# A nanobody against a GPS domain-containing protein: mutations at the interface

The target is a GPS domain-containing protein from Marasmiineae.

Target sequence: MDSQSDIASDELVRSDSPVSSLLPDYNTSEDSRPPHYSRHNRPTIPISYSFTNWGNNFMLLLPPSNAPALEPSYKISVSLGLNPFLPISFITRVEMVLTEDETENVFVGEFEISLNQTRGVLTMIGAPTRLSNVLSNVDASRGHWLWAHANVQLRWDCRTRLEDGSPMCVCYGLDRLSIQLATFVPPPVLASPPLPAAVFTVFPDGHEFFEHILMSMLVVQRKMTMLL

Starting nanobody, the first reference, numbered sequentially from its first residue: QVQLVESGGGLAKPGGSLRLSCVATGTLGLILFMGWYRQAPGKDRELVAEIMIFGETKYADSVKGRFTISRDDAKNAVYLQMSDLKSEDTAVYYCNIRSESPSSNPFGLDAYWGQGTRVTVSS

Modelled complex:
């Protein structure tokens, strides 16, 4: 356990208009965040998303070409935090891509986790907060996580391993029914390039929480790959 | 293409010393972690020691005080000085590096492994 700030203790406004006549408001608000699908037109079958090859410090999360409705892409970028007074950290930024030229990207969230995991910060819906206030462990396994942010509660269970060593991560709602919301299969931990493609699948009930599922999945993966 | 070349393994008597070396060649970005893992017959591979880019180290409890890891960034090399060897140290030792580039992607760091060097400690 090497991230003291993430373990400490206890512990939610953009335009999505198709017309560019209004300037995007890059201030985030808990109440202004649209879901990926609306509740009344969400898919009734699981949707599997793909990632572009990692390059130029980013990748895109793409909807499948045969998705039931037109969906945005998401840009996921990673940079190093090189502030000389802080531990080296990874900074992951997620933006919704509204146009192919990326001139109208909408901020979804950003998180920073230090290499030694003593520092973790999340910016998503409101002011920056400590990751330890948002993400906690369910148990001592280091593969079973709780996420609570802006009135959204999720549970990631990454304890099952596939034949190739990849975790099989499943995201559940925290209600009594423990409804499956998504699955994620990253490349095997400590694998050498070339890496197999990651697989991200969102179930019908997960679309309401799409951005929370995406952000929490990325946070969990960063923490799990740095706990080796 | 990245390649890791390990050396320095072999036979030792209990209480003896060995020094493992690993040199990385090829196109690499910033090497954030360098380290040594080991795998004894019938056991899972385990971390022995690792050293981060600015010198922070981590050791398995079983080797603390006996093993010392160091790195030489000019040579892209990592070393494991093993002292006071015990029979339980018998294993294949693997060099590992994890680098930032070309793919510090959101799912992890690129990892590279050596082929392994055998260390045998016999009474």
């Amino acid at each position: 356990m090497d991230s003291q700030s993430d373990i400490a203790s206890d512990e939610l406004v953009r335009s999505d208009s198709p017309v560019s006549s209004l300037l995007p408001d890059y201030n985030t608000s808990e109440d202004s965040r649209p879901p990926h699908y609306s509740r009344h037109n969400r898919p009734t079958i699981p949707i599997s998303y793909s990632f572009t090859n990692w390059g130029n410090n980013f990748m895109l999360l793409l909807p499948p070409s045969n998705a039931p409705a037109l969906e945005p892409s998401y840009k996921i970028s990673v940079s190093l935090g090189l502030n000389p007074f802080l531990p080296i950290s990874f900074i992951t930024r997620v933006e919704m891509v509204l146009t192919e030229d990326e001139t109208e990207n909408v901020f979804v969230g950003e998180f920073e986790i230090s290499l030694n995991q003593t520092r973790g910060v999340l910016t998503m819906i409101g002011a920056p907060t400590r990751l330890s206030n948002v993400l906690s462990n369910v148990d001592a396994s280091r593969g079973h996580w709780l996420w609570a942010h802006a009135n959204v509660q999720l549970r990631w269970d990454c304890r099952t391993r596939l034949e190739d060593g990849s975790p099989m991560c499943v995201c559940y709602g925290l209600d009594r029914l423990s409804i499956q919301l998504a699955t994620f299969v990253p490349p095997p931990v400590l694998a050498s390039p070339p890496l197999p493609a990651a697989v991200f699948t969102v179930f019908p009930d997960g679309h309401e929480f799409f951005e929370h599922i995406l952000m929490s999945m990325l946070v969990v993966q960063r923490k799990m790959t740095m706990l080796l | 293409q990245v390649q890791l070349v390990e050396s320095g393994g072999g036979l030792a008597k209990p209480g003896g010393s060995l020094r493992l070396s690993c040199v990385a060649t090829g196109t690499l970005g910033l090497i954030l972690f360098m380290g040594w893992y080991r795998q004894a017959p019938g056991k899972d591979r385990e971390l022995v020691a690792e050293i981060m880019i600015f010198g922070e180290t981590k050791y398995a409890d079983s080797v603390k005080g006996r093993f010392t890891i160091s790195r030489d960034d000019a040579k892209n090399a990592v070393y494991l000085q093993m002292s006071d060897l015990k029979s339980e140290d018998t294993a294949v030792y693997y060099c590992n590096i994890r680098s930032e580039s070309p793919s510090s992607n959101p799912f992890g760091l690129d990892a590279y492994w050596g082929q392994g060097t055998r260390v045998t400690v016999s009474s």

Every structure and every effect on binding given here comes from a structure prediction model's assessment of the interface; none has been measured.

1. Ala111 sits in the nanobody's CDR3 loop. Is binding to the target predicted to be preserved, improved, or reduced following A111E?
Result: Reduced, by prediction. The reference stays as it is. In the reference, Ala111 packs against target Leu190, and its backbone hydrogen-bonds to target Ser192. Glu111 keeps neither contact, and nearby Arg98 and Trp113 of the nanobody also lose their contacts with Leu190. A new hydrogen bond from the nanobody's Glu56 to target Asn116 does not make up for this. A likely reason is that a larger, charged side chain suits the hydrophobic Leu190 poorly.

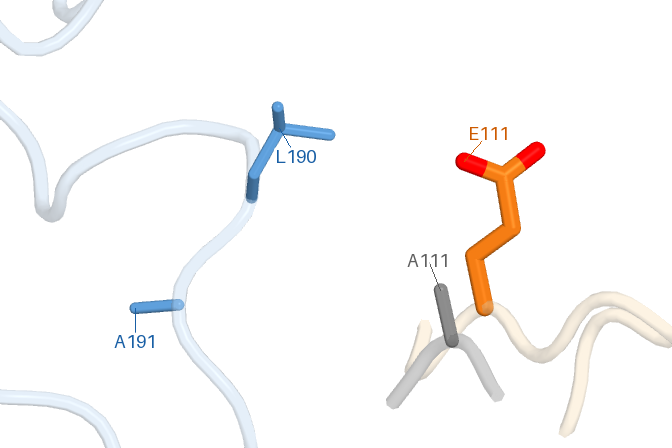
Close-up of A111E with target residues Leu190 and Ala191; the old side chain is gray, the new one orange and the target blue. In every panel, a dashed line is a polar contact in that particular model; the text counts only contacts that most of the models share.

2. Leu30 lies in CDR1. State whether L30G is predicted to be favourable or unfavourable for binding.
Result: Neither; it looks neutral in the model. The reference is unchanged. Leu30 only grazes target Leu80, and Gly30 has no lasting contact at all. Glu56 again gains a hydrogen bond to target Asn116, with no visible benefit. The simplest inference is that a side chain doing so little can be removed at little cost.

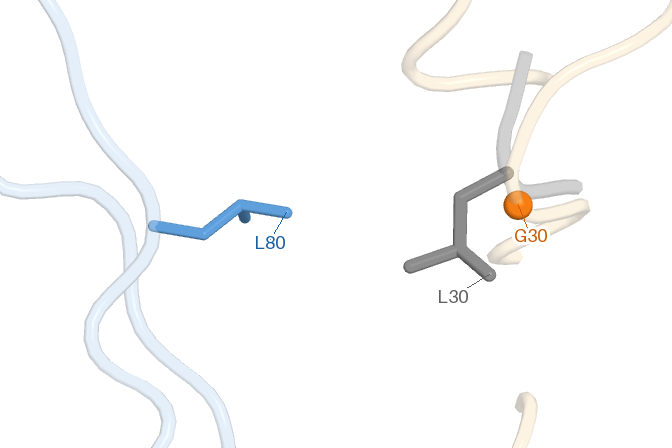
Close-up of L30G with target residue Leu80.

3. Phe33 is also in CDR1. Is F33N a neutral change as far as predicted binding goes?
Result: No, it's expected to be detrimental. The reference is kept. Phe33 packs against target Leu115, whereas Asn33 manages only a faint touch on target Leu227. The nanobody's Met52, in CDR2, also loses its packing on target Leu115 and Asn116. Presumably a small polar side chain cannot replace the hydrophobic contact that the phenylalanine ring makes with Leu115.

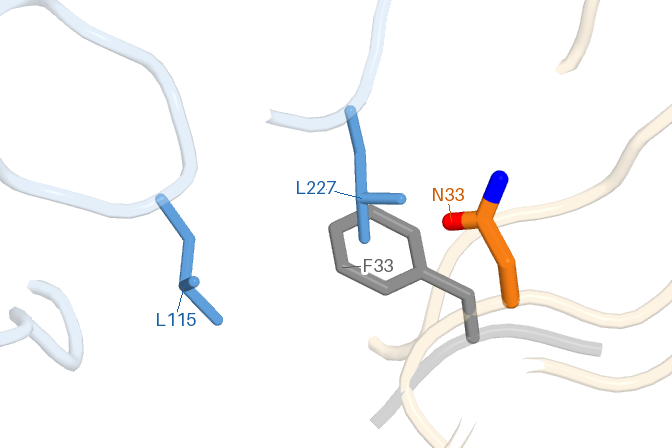
Close-up of F33N with target residues Leu115 and Leu227.

4. Ser103 belongs to CDR3. Is binding predicted to be preserved, improved, or reduced following S103E?
Result: Preserved, as far as the model can tell. The reference does not change. Ser103 packs on target Trp54, and Glu103 touches it only lightly. Elsewhere in CDR3, Asn105 loses a backbone hydrogen bond to target Arg222 and Pro106 loses its packing on Val78, while Phe107 gains contact with Gln221. These contacts lean towards loss, so they do not fully explain the neutral outcome.

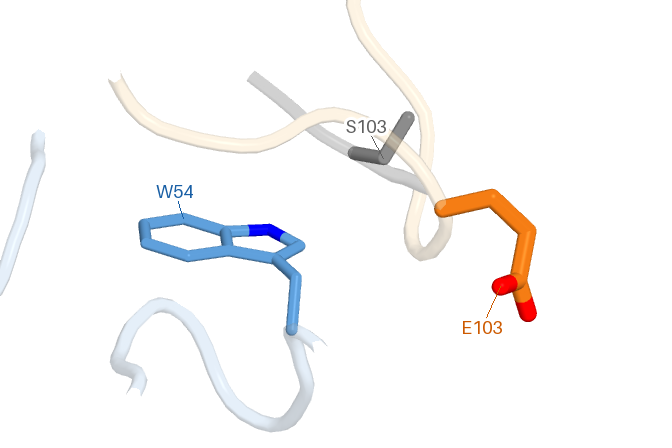
Close-up of S103E with target residue Trp54.

5. One candidate combines L32I in CDR1, E56S in CDR2, and F107L and L109N in CDR3. State whether this set is predicted to be favourable or unfavourable for binding.
Result: Unfavourable, and by a large margin in the prediction. The reference stands. There, Leu32 packs on target Phe90 and Leu115, Glu56 grazes Asn116, and Leu109 packs on Phe90. Phe107 has the broadest contact, reaching Phe51, Met59, Phe184, Pro187, Ala198 and Leu218. The model finds no placement of the candidate that it trusts, so the new contacts cannot be read. Losing the large aromatic ring at 107 may matter, but the four mutations are not separated.

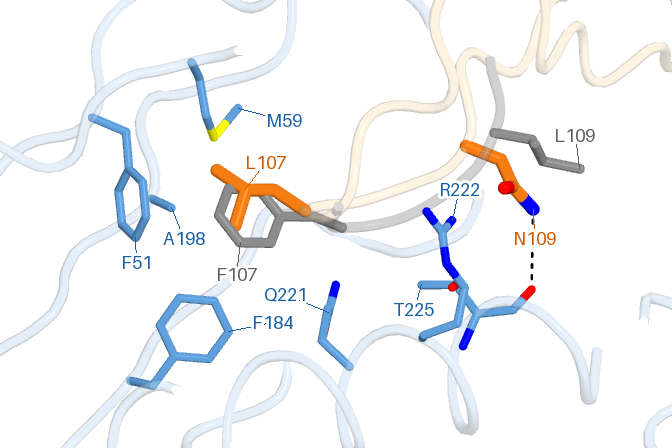
Close-up of F107L and L109N with target residues including Phe51, Met59, Phe184 and Ala198.

6. The next candidate carries L30P in CDR1 with S103P, G108L and Y112I in CDR3. Is this set a neutral change as far as predicted binding goes?
Result: No, it's predicted to be detrimental. The reference remains. Two of the new residues do find contacts: Pro103 exchanges Trp54 for Asn57, Val78 and Ser79 of the target, and Leu108 packs on Pro187 and Leu195, where Gly108 only brushed Arg222 and Thr225. Against that, Ile112 loses the packing of Tyr112 on target Pro193, Arg98 loses Leu190, and Pro30 lacks even Leu30's faint touch on Leu80. The lost aromatic contact at 112 could contribute, though nothing here isolates it.

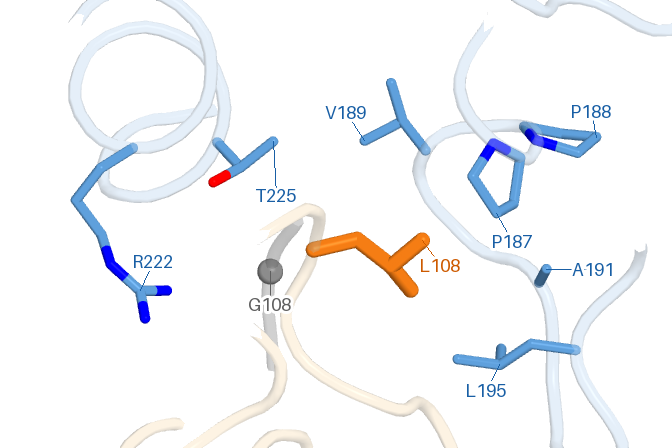
Close-up of G108L with target residues including Pro187, Leu195, Arg222 and Thr225.

7. Four neighbouring CDR3 positions change together: N105K, P106K, G108L and L109R. Is binding predicted to be preserved, improved, or reduced?
Result: Reduced, and heavily so in the model. The reference is retained. In it, Asn105 packs on target Trp54 and forms a backbone hydrogen bond to Arg222; Pro106 packs on Trp54, Met59, Ile76 and Val78; Gly108 lightly touches Arg222 and Thr225; and Leu109 packs on Phe90. The candidate has no reliable predicted placement, so its own contacts are unknown. Three added positive charges in a largely hydrophobic area are a plausible cause, but no single mutation can be blamed.

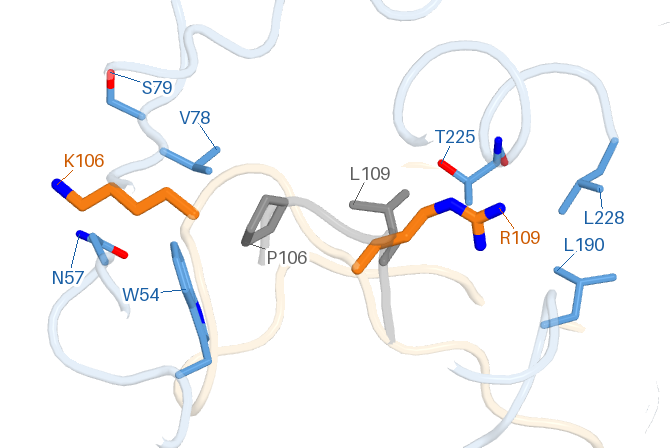
Close-up of P106K and L109R, the variant laid onto the earlier design's pose, with target residues including Trp54, Val78 and Leu190.

8. Glu100 is in CDR3. State whether E100F is predicted to be favourable or unfavourable for binding.
Result: Favourable, by prediction. E100F is carried forward in the new reference. Glu100 packs only on target Leu80, while Phe100 packs on Val78, Leu80 and Phe90. There are costs nearby: Asn105 loses its backbone hydrogen bond to Arg222, Pro106 its contact with Val78, and Phe107 its contact with Pro187, though the backbone of Phe107 gains a hydrogen bond to Thr225. The inference is that a hydrophobic aromatic ring suits this hydrophobic patch better than a charged side chain.

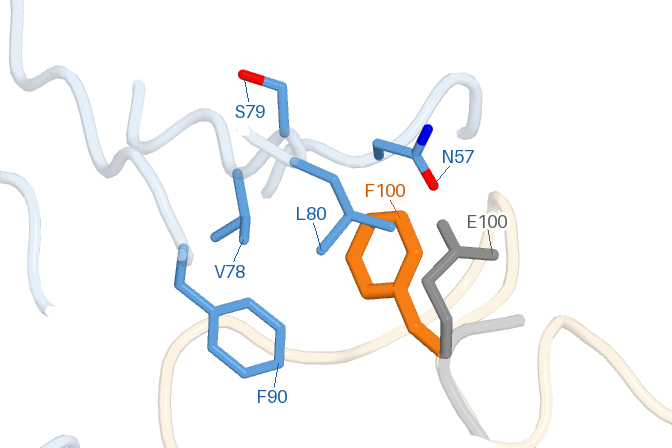
Close-up of E100F with target residues including Val78, Leu80 and Phe90.

9. Phe54 sits in CDR2. Is F54E a neutral change as far as predicted binding goes?
Result: No, it's expected to be beneficial. The reference now carries both E100F and F54E. Phe54 packs on target Ile88. Glu54 still packs there, and its side chain also hydrogen-bonds to the backbone of Ile88. That added polar contact, gained without giving up the packing, probably accounts for the improvement.

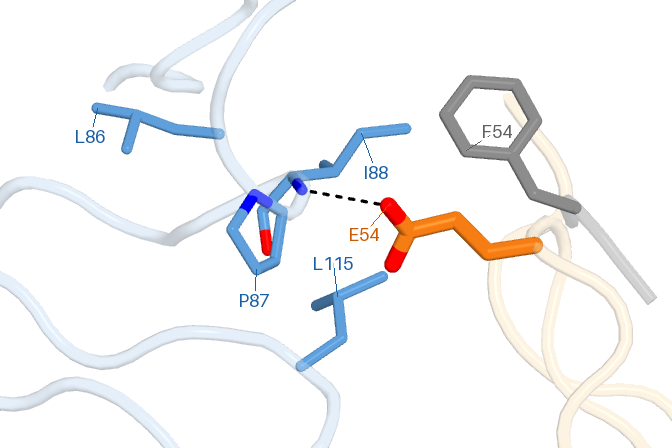
Close-up of F54E with target residues Leu86, Pro87, Ile88 and Leu115.

10. Pro102 is in CDR3. Is binding predicted to be preserved, improved, or reduced following P102R?
Result: Preserved, according to the model. The reference keeps Pro102. This proline only skims target Trp54 and Asn57. With Arg102, the backbone at that position hydrogen-bonds to Trp54, and the backbone of Gly108 gains a hydrogen bond to Arg222. Two extra hydrogen bonds might suggest a gain, and the contacts do not show why none is predicted.

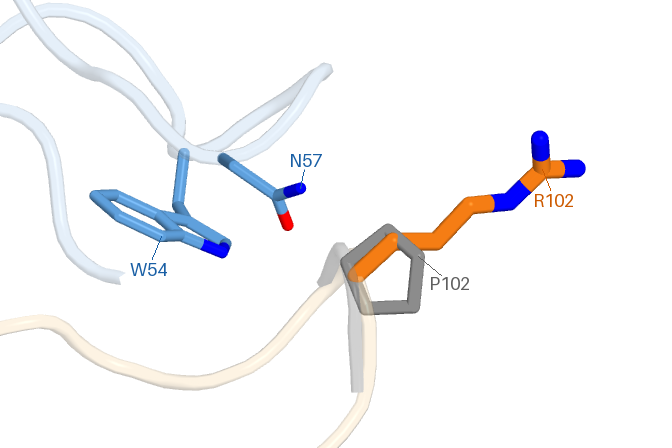
Close-up of P102R with target residues Trp54 and Asn57.

11. Phe33 in CDR1 is changed again, this time to tyrosine. State whether F33Y is predicted to be favourable or unfavourable for binding.
Result: Neither; the prediction is about level. The reference keeps Phe33. Tyr33 still packs on target Leu115, and its side chain adds a hydrogen bond to the backbone of that residue, while neighbouring Leu32 gains contact with Leu80. Tyrosine keeps the aromatic ring that asparagine lacks, which may be why binding holds here but falls with F33N.

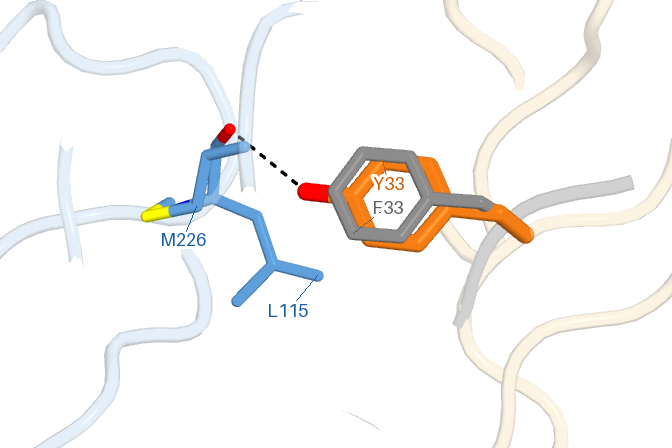
Close-up of F33Y with target residues Leu115 and Met226.

12. Pro106 is a CDR3 residue. Is P106L a neutral change as far as predicted binding goes?
Result: Yes, neutral in the model. The reference keeps Pro106. Pro106 packs on target Trp54, Met59 and Ile76, and its backbone hydrogen-bonds to Arg222. Leu106 keeps the backbone hydrogen bond but loses the packing, while Lys58 in CDR2 gains contact with target Leu228. Whether that gain offsets the loss is unclear from the contacts.

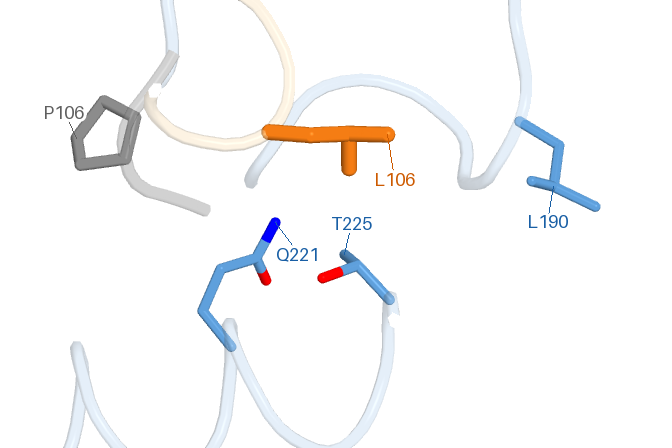
Close-up of P106L, the old binder laid onto the new pose, with target residues Leu190, Gln221 and Thr225.

13. Leu32 in CDR1 is mutated alone. Is binding predicted to be preserved, improved, or reduced following L32N?
Result: Reduced, by prediction. The reference is unchanged. Leu32 packs on target Phe90 and Leu115; Asn32 keeps Leu115 but loses Phe90. Glu56 also loses its hydrogen bond to Asn116, and Asn105 its packing on Leu195, while Arg98 gains Leu228. A polar side chain is probably a poor partner for the hydrophobic Phe90.

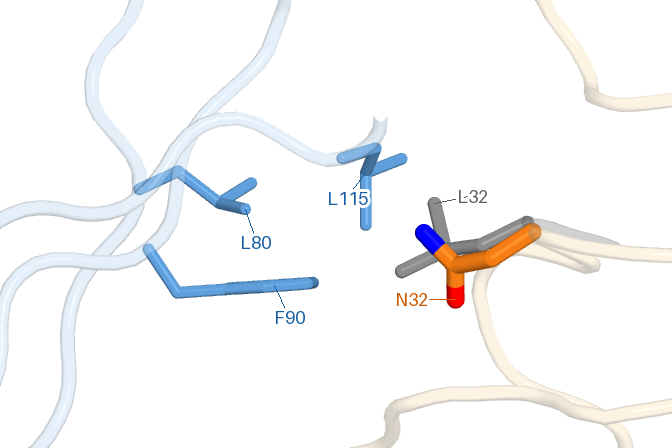
Close-up of L32N with target residues Leu80, Phe90 and Leu115.

14. A candidate combines M52S and E56D in CDR2 with P102R and S104G in CDR3. State whether this set is predicted to be favourable or unfavourable for binding.
Result: Favourable, by prediction. All four mutations join E100F and F54E in the reference. Ser52 only grazes target Leu115, where Met52 packed on Leu115 and Asn116. Asp56 loses the hydrogen bond to Asn116 and lightly touches it and Leu228. Arg102 packs on Asn57, and its backbone hydrogen-bonds to Trp54, Asn56 and Asn57. Gly104, like Ser104, barely meets Trp54. Glu54 now also packs on Leu115, perhaps because the smaller Ser52 leaves it room. P102R alone is neutral, so the gain cannot simply be credited to it, and the other three are not tested singly.

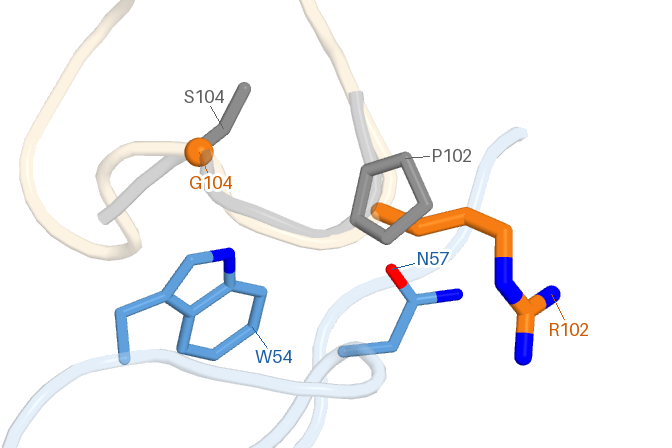
Close-up of P102R and S104G with target residues Trp54 and Asn57.

This last candidate is the best overall. It carries M52S, F54E, E56D, E100F, P102R and S104G, and is predicted to bind far better than the starting nanobody, with a confidently modelled interface.

Final nanobody: QVQLVESGGGLAKPGGSLRLSCVATGTLGLILFMGWYRQAPGKDRELVAEISIEGDTKYADSVKGRFTISRDDAKNAVYLQMSDLKSEDTAVYYCNIRSFSRSGNPFGLDAYWGQGTRVTVSS

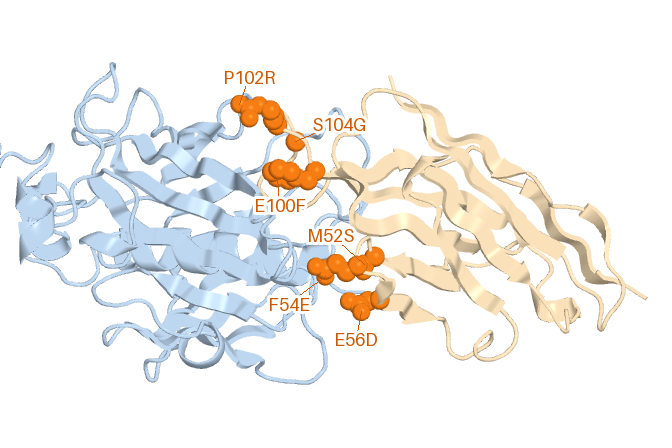
The whole final complex, with the target pale blue, the binder pale orange and the side chains that differ from the start shown as orange spheres.

What this target wants from a binder

The predictions favor a hydrophobic core with a few well-placed polar contacts. At 100, a large aromatic side chain suits target Val78, Leu80 and Phe90 better than glutamate does. At 32, leucine is preferred to asparagine, and at 33 an aromatic residue is favored, with phenylalanine and tyrosine about equal. Phe107 makes the widest contact in the final model, but its replacement is tried only within a failing group, so its importance is likely rather than shown.

Polar chemistry helps where it finds a partner: at 54, glutamate reaches the backbone of Ile88 while still packing on that residue. Hydrogen bonds are not a score in themselves, however. The one between Glu56 and Asn116 appears in the weaker A111E candidate and is absent from the best design.

The predictions advise against glutamate at 111, beside Leu190, and against asparagine at 32 or 33. They also caution against adding several positive charges across 105, 106 and 109, and against G108L, though these appear only in groups that do worse. Positions 30, 102, 103 and 106 each tolerate at least one single mutation, which makes them reasonable places to vary for other purposes.